The starting design was a 67-residue minibinder directed at the dimethylamine monooxygenase subunit DmmA-like C-terminal domain-containing protein from Pseudomonas. All structures and binding effects described here came from prediction, not from laboratory measurement.

Target sequence: MANSTASPHAPFKSVPYYPPMAINPDAQCHLVISDGSDLPRTQALVSRLVQTRQVDCLVLGAADSPSLQSLQQVLEQRFARLHVGVQLHVLGSEAFIWAIHAQAITHGLSNDEISLCAPTETVQRLVYCVHCSSVHSHPLADAVKCPACAVALEVRGHFSRRLGAYLGVCLNADAPYSELPA

Starting binder sequence: GKTFAEKFIEFAKEIGGGEKTRRKIIRLQEKLRKVNVKELDDIDVKEITFKQLKKIEKYLEEKEKEQ

Computed backbone of the complex, before any changes:
């Protein structure tokens, strides 16, 4: 709970809060989606949930879903068949869990029907490009190039729960397509 | 036996889910009291999908415009 390791030069803490998992006793069934990065925690969650209701579990390795587009395609039919009363649980990297969250919202689930477990070690971040409004996964870096519009972005330390991503602002407004710093 | 509207009202009281989804279901049950919904008789209320809920919502909105 202590924030003593937070960066002192950031005006706002960027990391979303992930409360301890509470099982919704009113849920009719559970769906667990994992990227396979923490199978012991995934198995522990499934074991808890099957004591209460029917549970389905999908593990989507990097070979099965190497990009956000591939992930969306794999899950599209499954989300279209979700029954009202489902509780969705998502385990994986930060980028994975928020990509699944965004897709679930598109299919009509509300935030309190989606449980995001605290992510495993984060090696990539979702970045929203303010120039073209696209969202892409990037390696951890302070500056990145938008794959859609080529604008050089500064990745802000603030995570937007509304966008499901970190904000990428134009790094240099006078030279938007300049080379990234070394 | 019970009508679709009666089954849907019971479903609305017993469904697990988020507060926003419950509010949507309650609003839809209020609309169901205003229209004849024979076209919905084939829906199994206990296994409604989010896709079906969206279709019910759209159907009832269209029926309200016909009034």
């Amino acid at each position: 709970m202590a924030n003593s390791t937070a960066s002192p030069h950031a005006p706002f803490k960027s990391v979303p809060y992930y409360p301890p998992m509470a099982i919704n006793p009113d849920a009719q069934c559970h769906l667990v989606i994992s990227d396979g990065s923490d199978l012991p925690r995934t198995q522990a969650l499934v074991s808890r949930l099957v004591q209460t209701r029917q549970v389905d579990c999908l593990v989507l390795g990097a070979a099965d879903s190497p990009s956000l587009q591939s992930l969306q395609q794999v899950l599209e039919q499954r989300f279209a068949r979700l029954h009202v009363g489902v509780q969705l649980h998502v385990l994986g990297s930060e980028a994975f869990i928020w990509a699944i969250h965004a897709q679930a919202i598109t299919h009509g689930l509300s935030n309190d029907e989606i449980s995001l477990c605290a992510p495993t070690e984060t090696v990539q971040r979702l970045v929203y490009c303010v120039h073209c409004s696209s969202v892409h996964s990037h390696p951890l870096a302070d500056a990145v190039k938008c794959p859609a519009c080529a604008v050089a972005l500064e990745v802000r330390g603030h995570f937007s729960r509304r966008l499901g991503a970190y904000l990428g602002v134009c790094l240099n407004a006078d030279a938007p397509y300049s080379e990234l710093p070394a | 036996g019970k009508t679709f509207a009666e089954k849907f009202i019971e479903f609305a009281k017993e469904i697990g889910g988020g507060e926003k989804t419950r509010r949507k279901i309650i609003r839809l049950q209020e609309k169901l009291r205003k229209v004849n919904v024979k076209e919905l008789d084939d829906i199994d209320v206990k296994e409604i999908t989010f896709k079906q809920l969206k279709k019910i919502e759209k159907y009832l909105e269209e029926k309200e415009k016909e009034q």

The binder sat across two largely loop stretches of the target, Arg81 to Gly85 and Gly108 to Glu113. Binder Phe50 packed against both, and the backbones of Ile48 and Phe50 hydrogen-bonded to those of target Val84 and Leu82. Binder Phe11, Ile15 and Leu53 also touched Val84, while Glu47 and Thr49 lay against target His83. Nearby, binder Gly18, Glu19 and Thr21 hydrogen-bonded to target Asp112 or Glu113, and Arg22 formed a salt bridge with target Asp26.

## Variant 1: Gly18

Once glycine 18 was changed to aspartate, the design became a much weaker predicted binder. The backbone of this loop glycine had hydrogen-bonded to target Glu113, whereas the variant could not be placed reliably. A carboxylate may have been repelled by that glutamate or strained the turn.

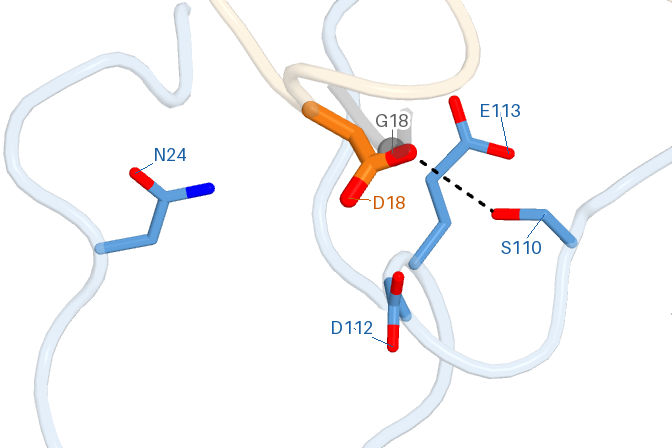
Glycine 18 to aspartate near target Asp112 and Glu113, with the old side chain gray, the new one orange and target residues blue. In every panel, a dashed line is a polar contact in that particular model; the text counts only contacts that most of the models share.

## Variant 2: Ile48

The isoleucine 48 to glutamine variant had a far looser modelled grip than the parent. Loop residue Ile48 had paired its backbone with target Val84, but no dependable pose emerged with glutamine. Since glutamine offers the same backbone groups, the hydrophobic side chain probably supported that pairing.

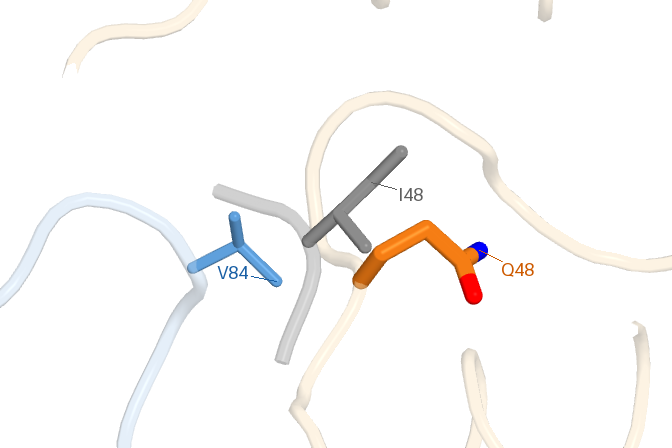
Isoleucine 48 to glutamine beside target Val84.

## Variant 3: Thr21

Following the change of threonine 21 to leucine in helix 2, the target was predicted to be bound less well. Leucine reached target Val84 but lacked the hydroxyl to bond with Glu113, and the bond from binder Gly18 to Glu113 also disappeared. The new packing apparently did not repay these losses.

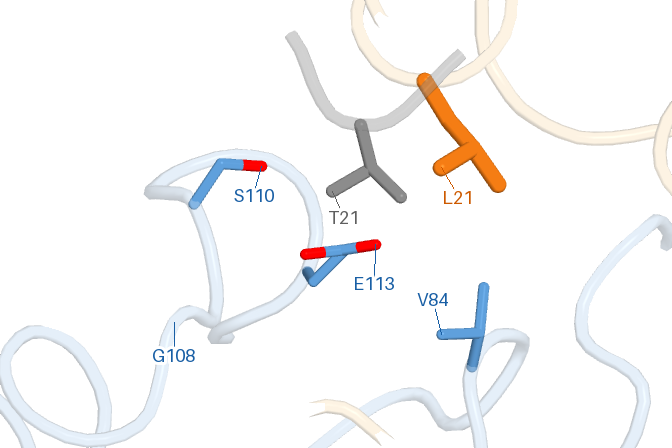
Threonine 21 to leucine near target Val84 and Glu113.

## Variant 4: Gly17

Within the binder, changing glycine 17 to aspartate decreased the computed affinity. This loop glycine had only grazed target Asn24 and Glu113, yet the variant's placement became uncertain. Negative charge near Glu113 was a plausible cause.

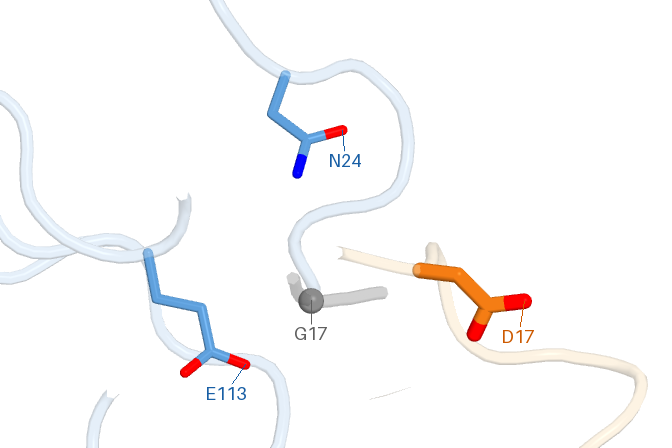
Glycine 17 to aspartate, laid onto the parent's pose, with target Asn24 and Glu113.

## Variant 5: Ile48

With isoleucine 48 changed to serine, predicted binding became much weaker. The parent's backbone pairing with target Val84 gave way to an unresolved pose. Small, polar serine presumably supplied too little hydrophobic bulk to steady the loop.

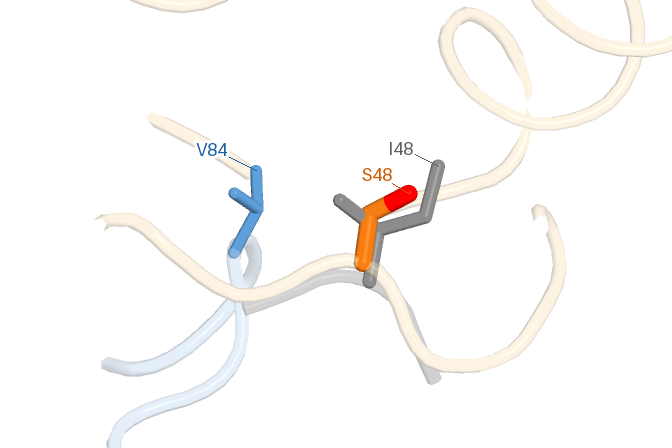
Isoleucine 48 to serine beside target Val84.

## Variant 6: Ile48

The modelled grip of the isoleucine 48 to threonine variant was far looser than the parent's. Again, no reliable arrangement replaced the pairing with target Val84. Threonine shares isoleucine's beta branch, so branching alone appeared insufficient.

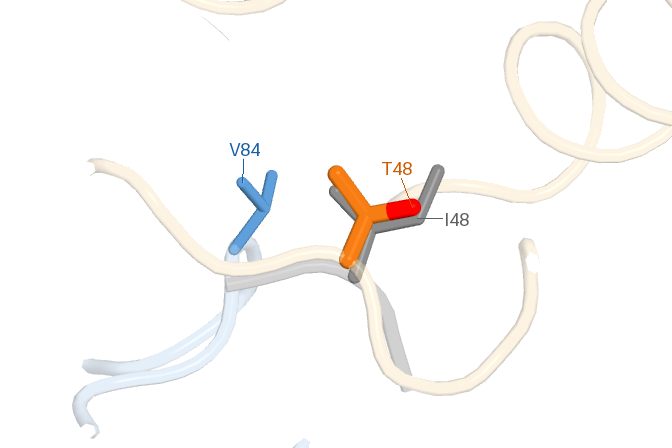
Isoleucine 48 to threonine beside target Val84.

## Variant 7: Phe50

After phenylalanine 50 in helix 3 was changed to threonine, the target was expected to be held less well. Threonine kept the backbone bond to target Leu82 and added one to the backbone of His107, but lost the packing on His83, Val84 and Glu113. Binder Lys20 and Glu47 gained hydrogen bonds, which seemingly could not replace the ring's broad coverage.

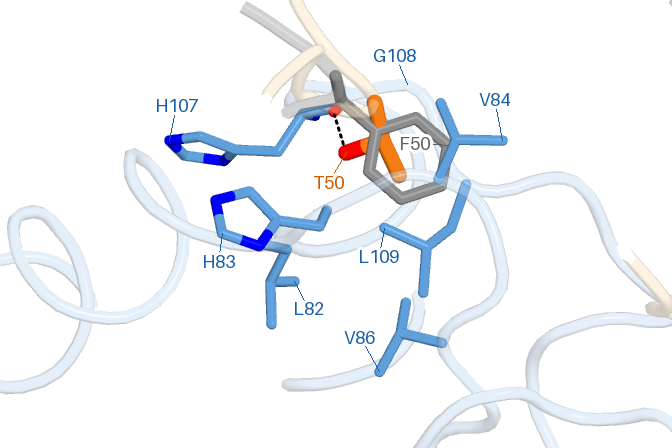
Phenylalanine 50 to threonine among target Leu82, His83, Val84, His107 and Leu109.

## Variant 8: Lys20

Changing lysine 20 to glutamate increased the binder's predicted affinity, and this variant became the parent. Both side chains packed on target Ser110 from helix 2, while the distant binder Lys54 gained a hydrogen bond to the backbone of target Thr106. The local contacts did not explain the improvement.

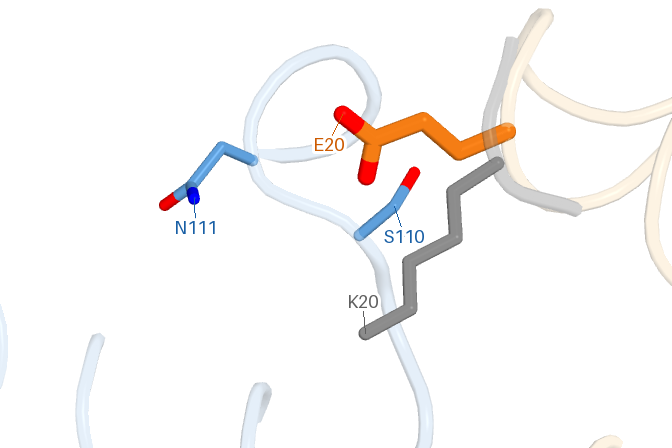
Lysine 20 to glutamate beside target Ser110 and Asn111.

## Variant 9: Gly17

Once glycine 17 was changed to serine, predicted binding was neither tighter nor weaker, and the parent was retained. Both residues merely brushed target Val84, Gly85 and Glu113. The loop thus seemed to tolerate a small neutral side chain, although aspartate had fared poorly.

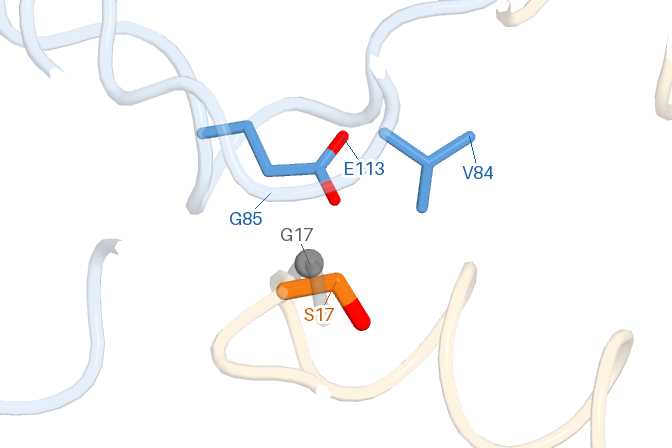
Glycine 17 to serine near target Val84, Gly85 and Glu113.

## Variant 10: Ile15

The isoleucine 15 to methionine variant had about the same computed grip as the parent and was not kept. Methionine preserved the packing from helix 1 onto target Val84, though binder Phe50 lost touch with target Val86. Either hydrophobic side chain appeared long enough.

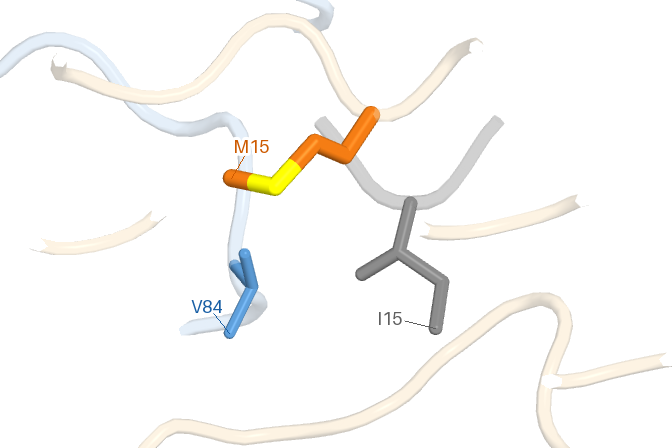
Isoleucine 15 to methionine against target Val84.

## Variant 11: Lys54

Following the change of lysine 54 to methionine, the target was predicted to be bound better, making this the new parent. The helix 3 residue traded its hydrogen bond to the backbone of target Thr106 for packing on His107. An uncharged, flexible chain may have suited this surface because it costs less to shield from water.

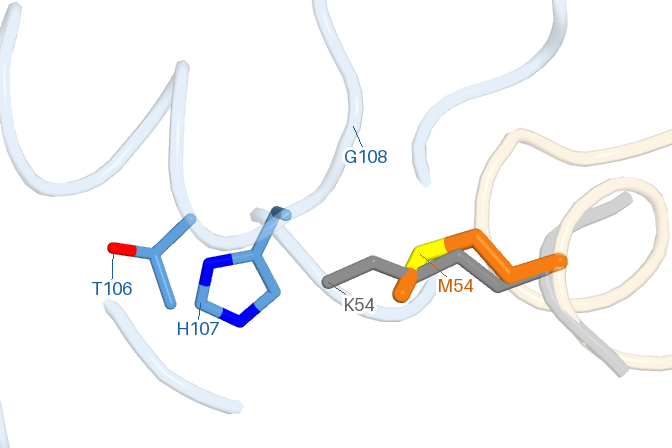
Lysine 54 to methionine beside target Thr106, His107 and Gly108.

## Variant 12: Glu14

In helix 1, changing glutamate 14 to lysine decreased the modelled affinity. Neither residue made more than marginal contact with target Gln28, so direct contacts did not account for the cost of reversing the charge.

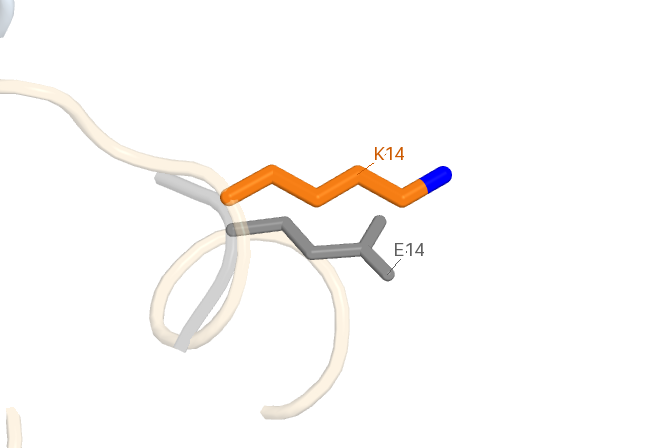
Glutamate 14 to lysine, with no target residue close enough to be drawn.

## Variant 13: Thr49

Once threonine 49 was changed to glutamate, the design became a much weaker predicted binder. The residue still packed on target His83 but no longer on Leu82. Lying between the two backbone-paired residues, compact threonine may have fitted this loop position and capped helix 3 better than a long, charged side chain.

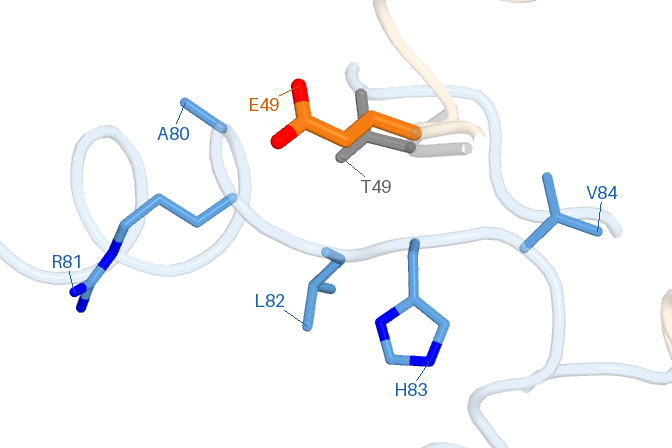
Threonine 49 to glutamate alongside target Leu82 and His83.

## Variant 14: Ile15

The isoleucine 15 to valine variant had a looser predicted grip than the parent. Valine still touched target Val84, and binder Phe11 regained contact with it. Given that methionine had been tolerated, the shorter side chain probably filled the space less completely.

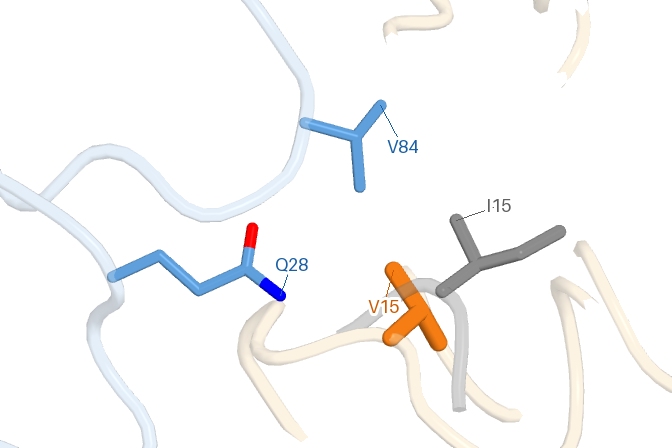
Isoleucine 15 to valine near target Gln28 and Val84.

## Variant 15: Phe50

When phenylalanine 50 was changed to threonine in the current parent, the target was again predicted to be bound less well. Threonine kept the backbone bond to target Leu82 and bonded to the His107 backbone, but gave up packing on Leu82, His83, Val86 and Glu113. Binder Thr49 also left His83. New backbone bonds from binder Gly17 and Glu20 apparently did not compensate.

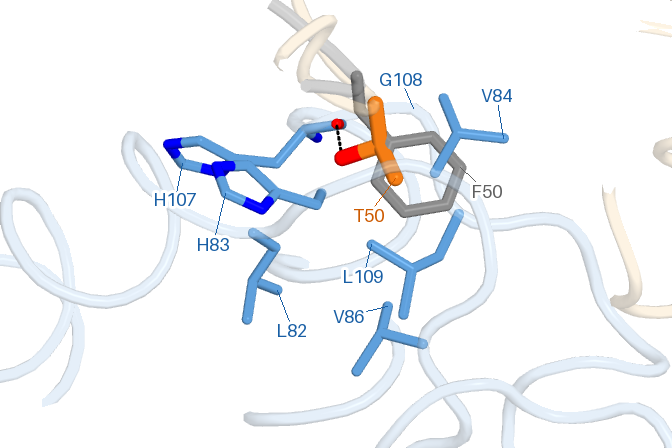
Phenylalanine 50 to threonine among target Leu82, His83, Val86, His107 and Leu109.

## Variant 16: Glu14

Changing glutamate 14 to glutamine lowered the binder's computed affinity. Contact with target Gln28 remained faint. Both glutamine and lysine removed the negative charge, suggesting that it mattered, although the contacts did not show how.

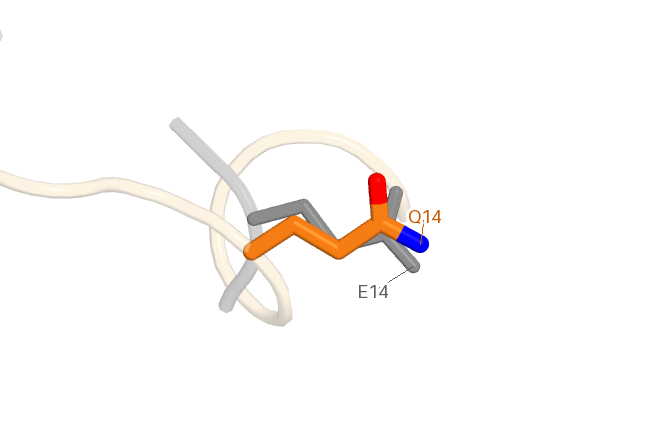
Glutamate 14 to glutamine, with no target residue within drawing range.

## Variant 17: Ile48

With isoleucine 48 changed to phenylalanine, predicted binding became weaker. Phenylalanine retained both backbone pairing and packing with target Val84. Binder Glu47 lost its backbone bond to target His83, while Glu14 gained one to target Gln28. Hydrophobicity seemed to preserve the pose, unlike the polar replacements in the starting design, but the larger ring may have shifted the loop.

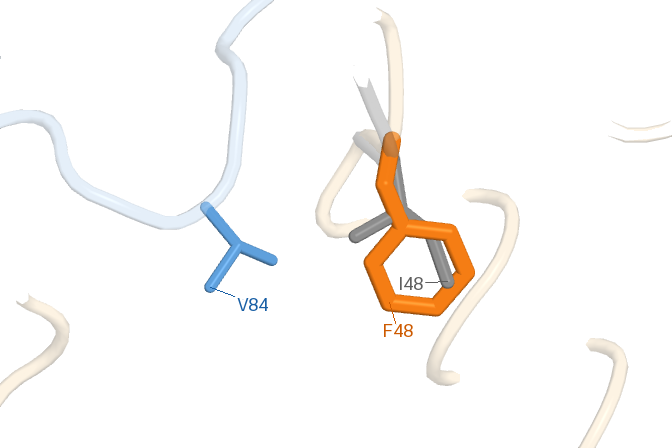
Isoleucine 48 to phenylalanine against target Val84.

## Variant 18: Leu40

The leucine 40 to phenylalanine variant had a tighter modelled grip than the parent and was carried forward. Neither residue at this loop position made lasting contact with the target. The ring might have steadied the binder internally, but the interface offered no explanation.

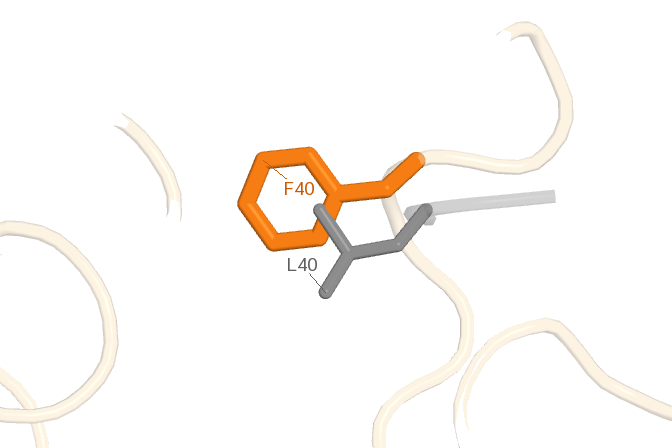
Leucine 40 to phenylalanine, with no target residue near enough to be shown.

## The resulting design

The best design combined lysine 20 to glutamate, lysine 54 to methionine and leucine 40 to phenylalanine. It was predicted to bind far better than the starting design, with a confidently modelled interface.

Final binder sequence: GKTFAEKFIEFAKEIGGGEETRRKIIRLQEKLRKVNVKEFDDIDVKEITFKQLMKIEKYLEEKEKEQ

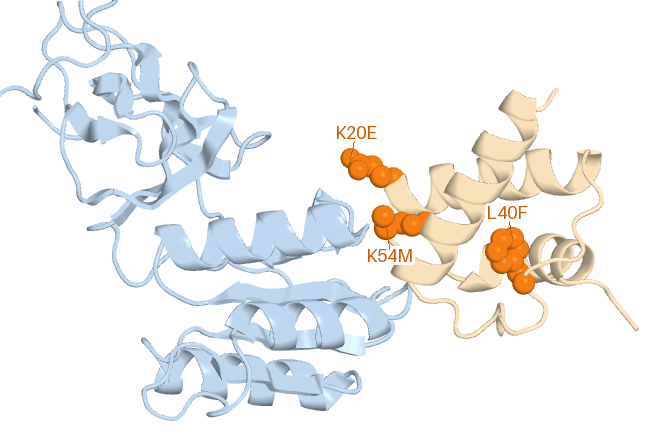
The whole final complex, with the target pale blue, the binder pale orange and side chains that differ from the start as orange spheres.

Against this target, the predictions favored backbone pairing with Leu82 and Val84, surrounded by hydrophobic packing. On the binder, that meant isoleucine at 48, compact threonine at 49 and a phenylalanine ring at 50 spanning both target loops. Isoleucine or methionine at 15 covered target Val84, and methionine at 54 lay on target His107 and Gly108. Target Glu113 was best served by hydrogen bonds from binder Gly18 and Thr21, with glycine or serine at 17. Glutamate at binder positions 14 and 20 and phenylalanine at 40 were also preferred, for reasons the contacts left open.

The predictions disfavored, most strongly, polar residues at binder position 48, aspartate at 18 and glutamate at 49. They also argued against aspartate at 17, leucine at 21, a ring at 48 and smaller side chains at 15 or 50.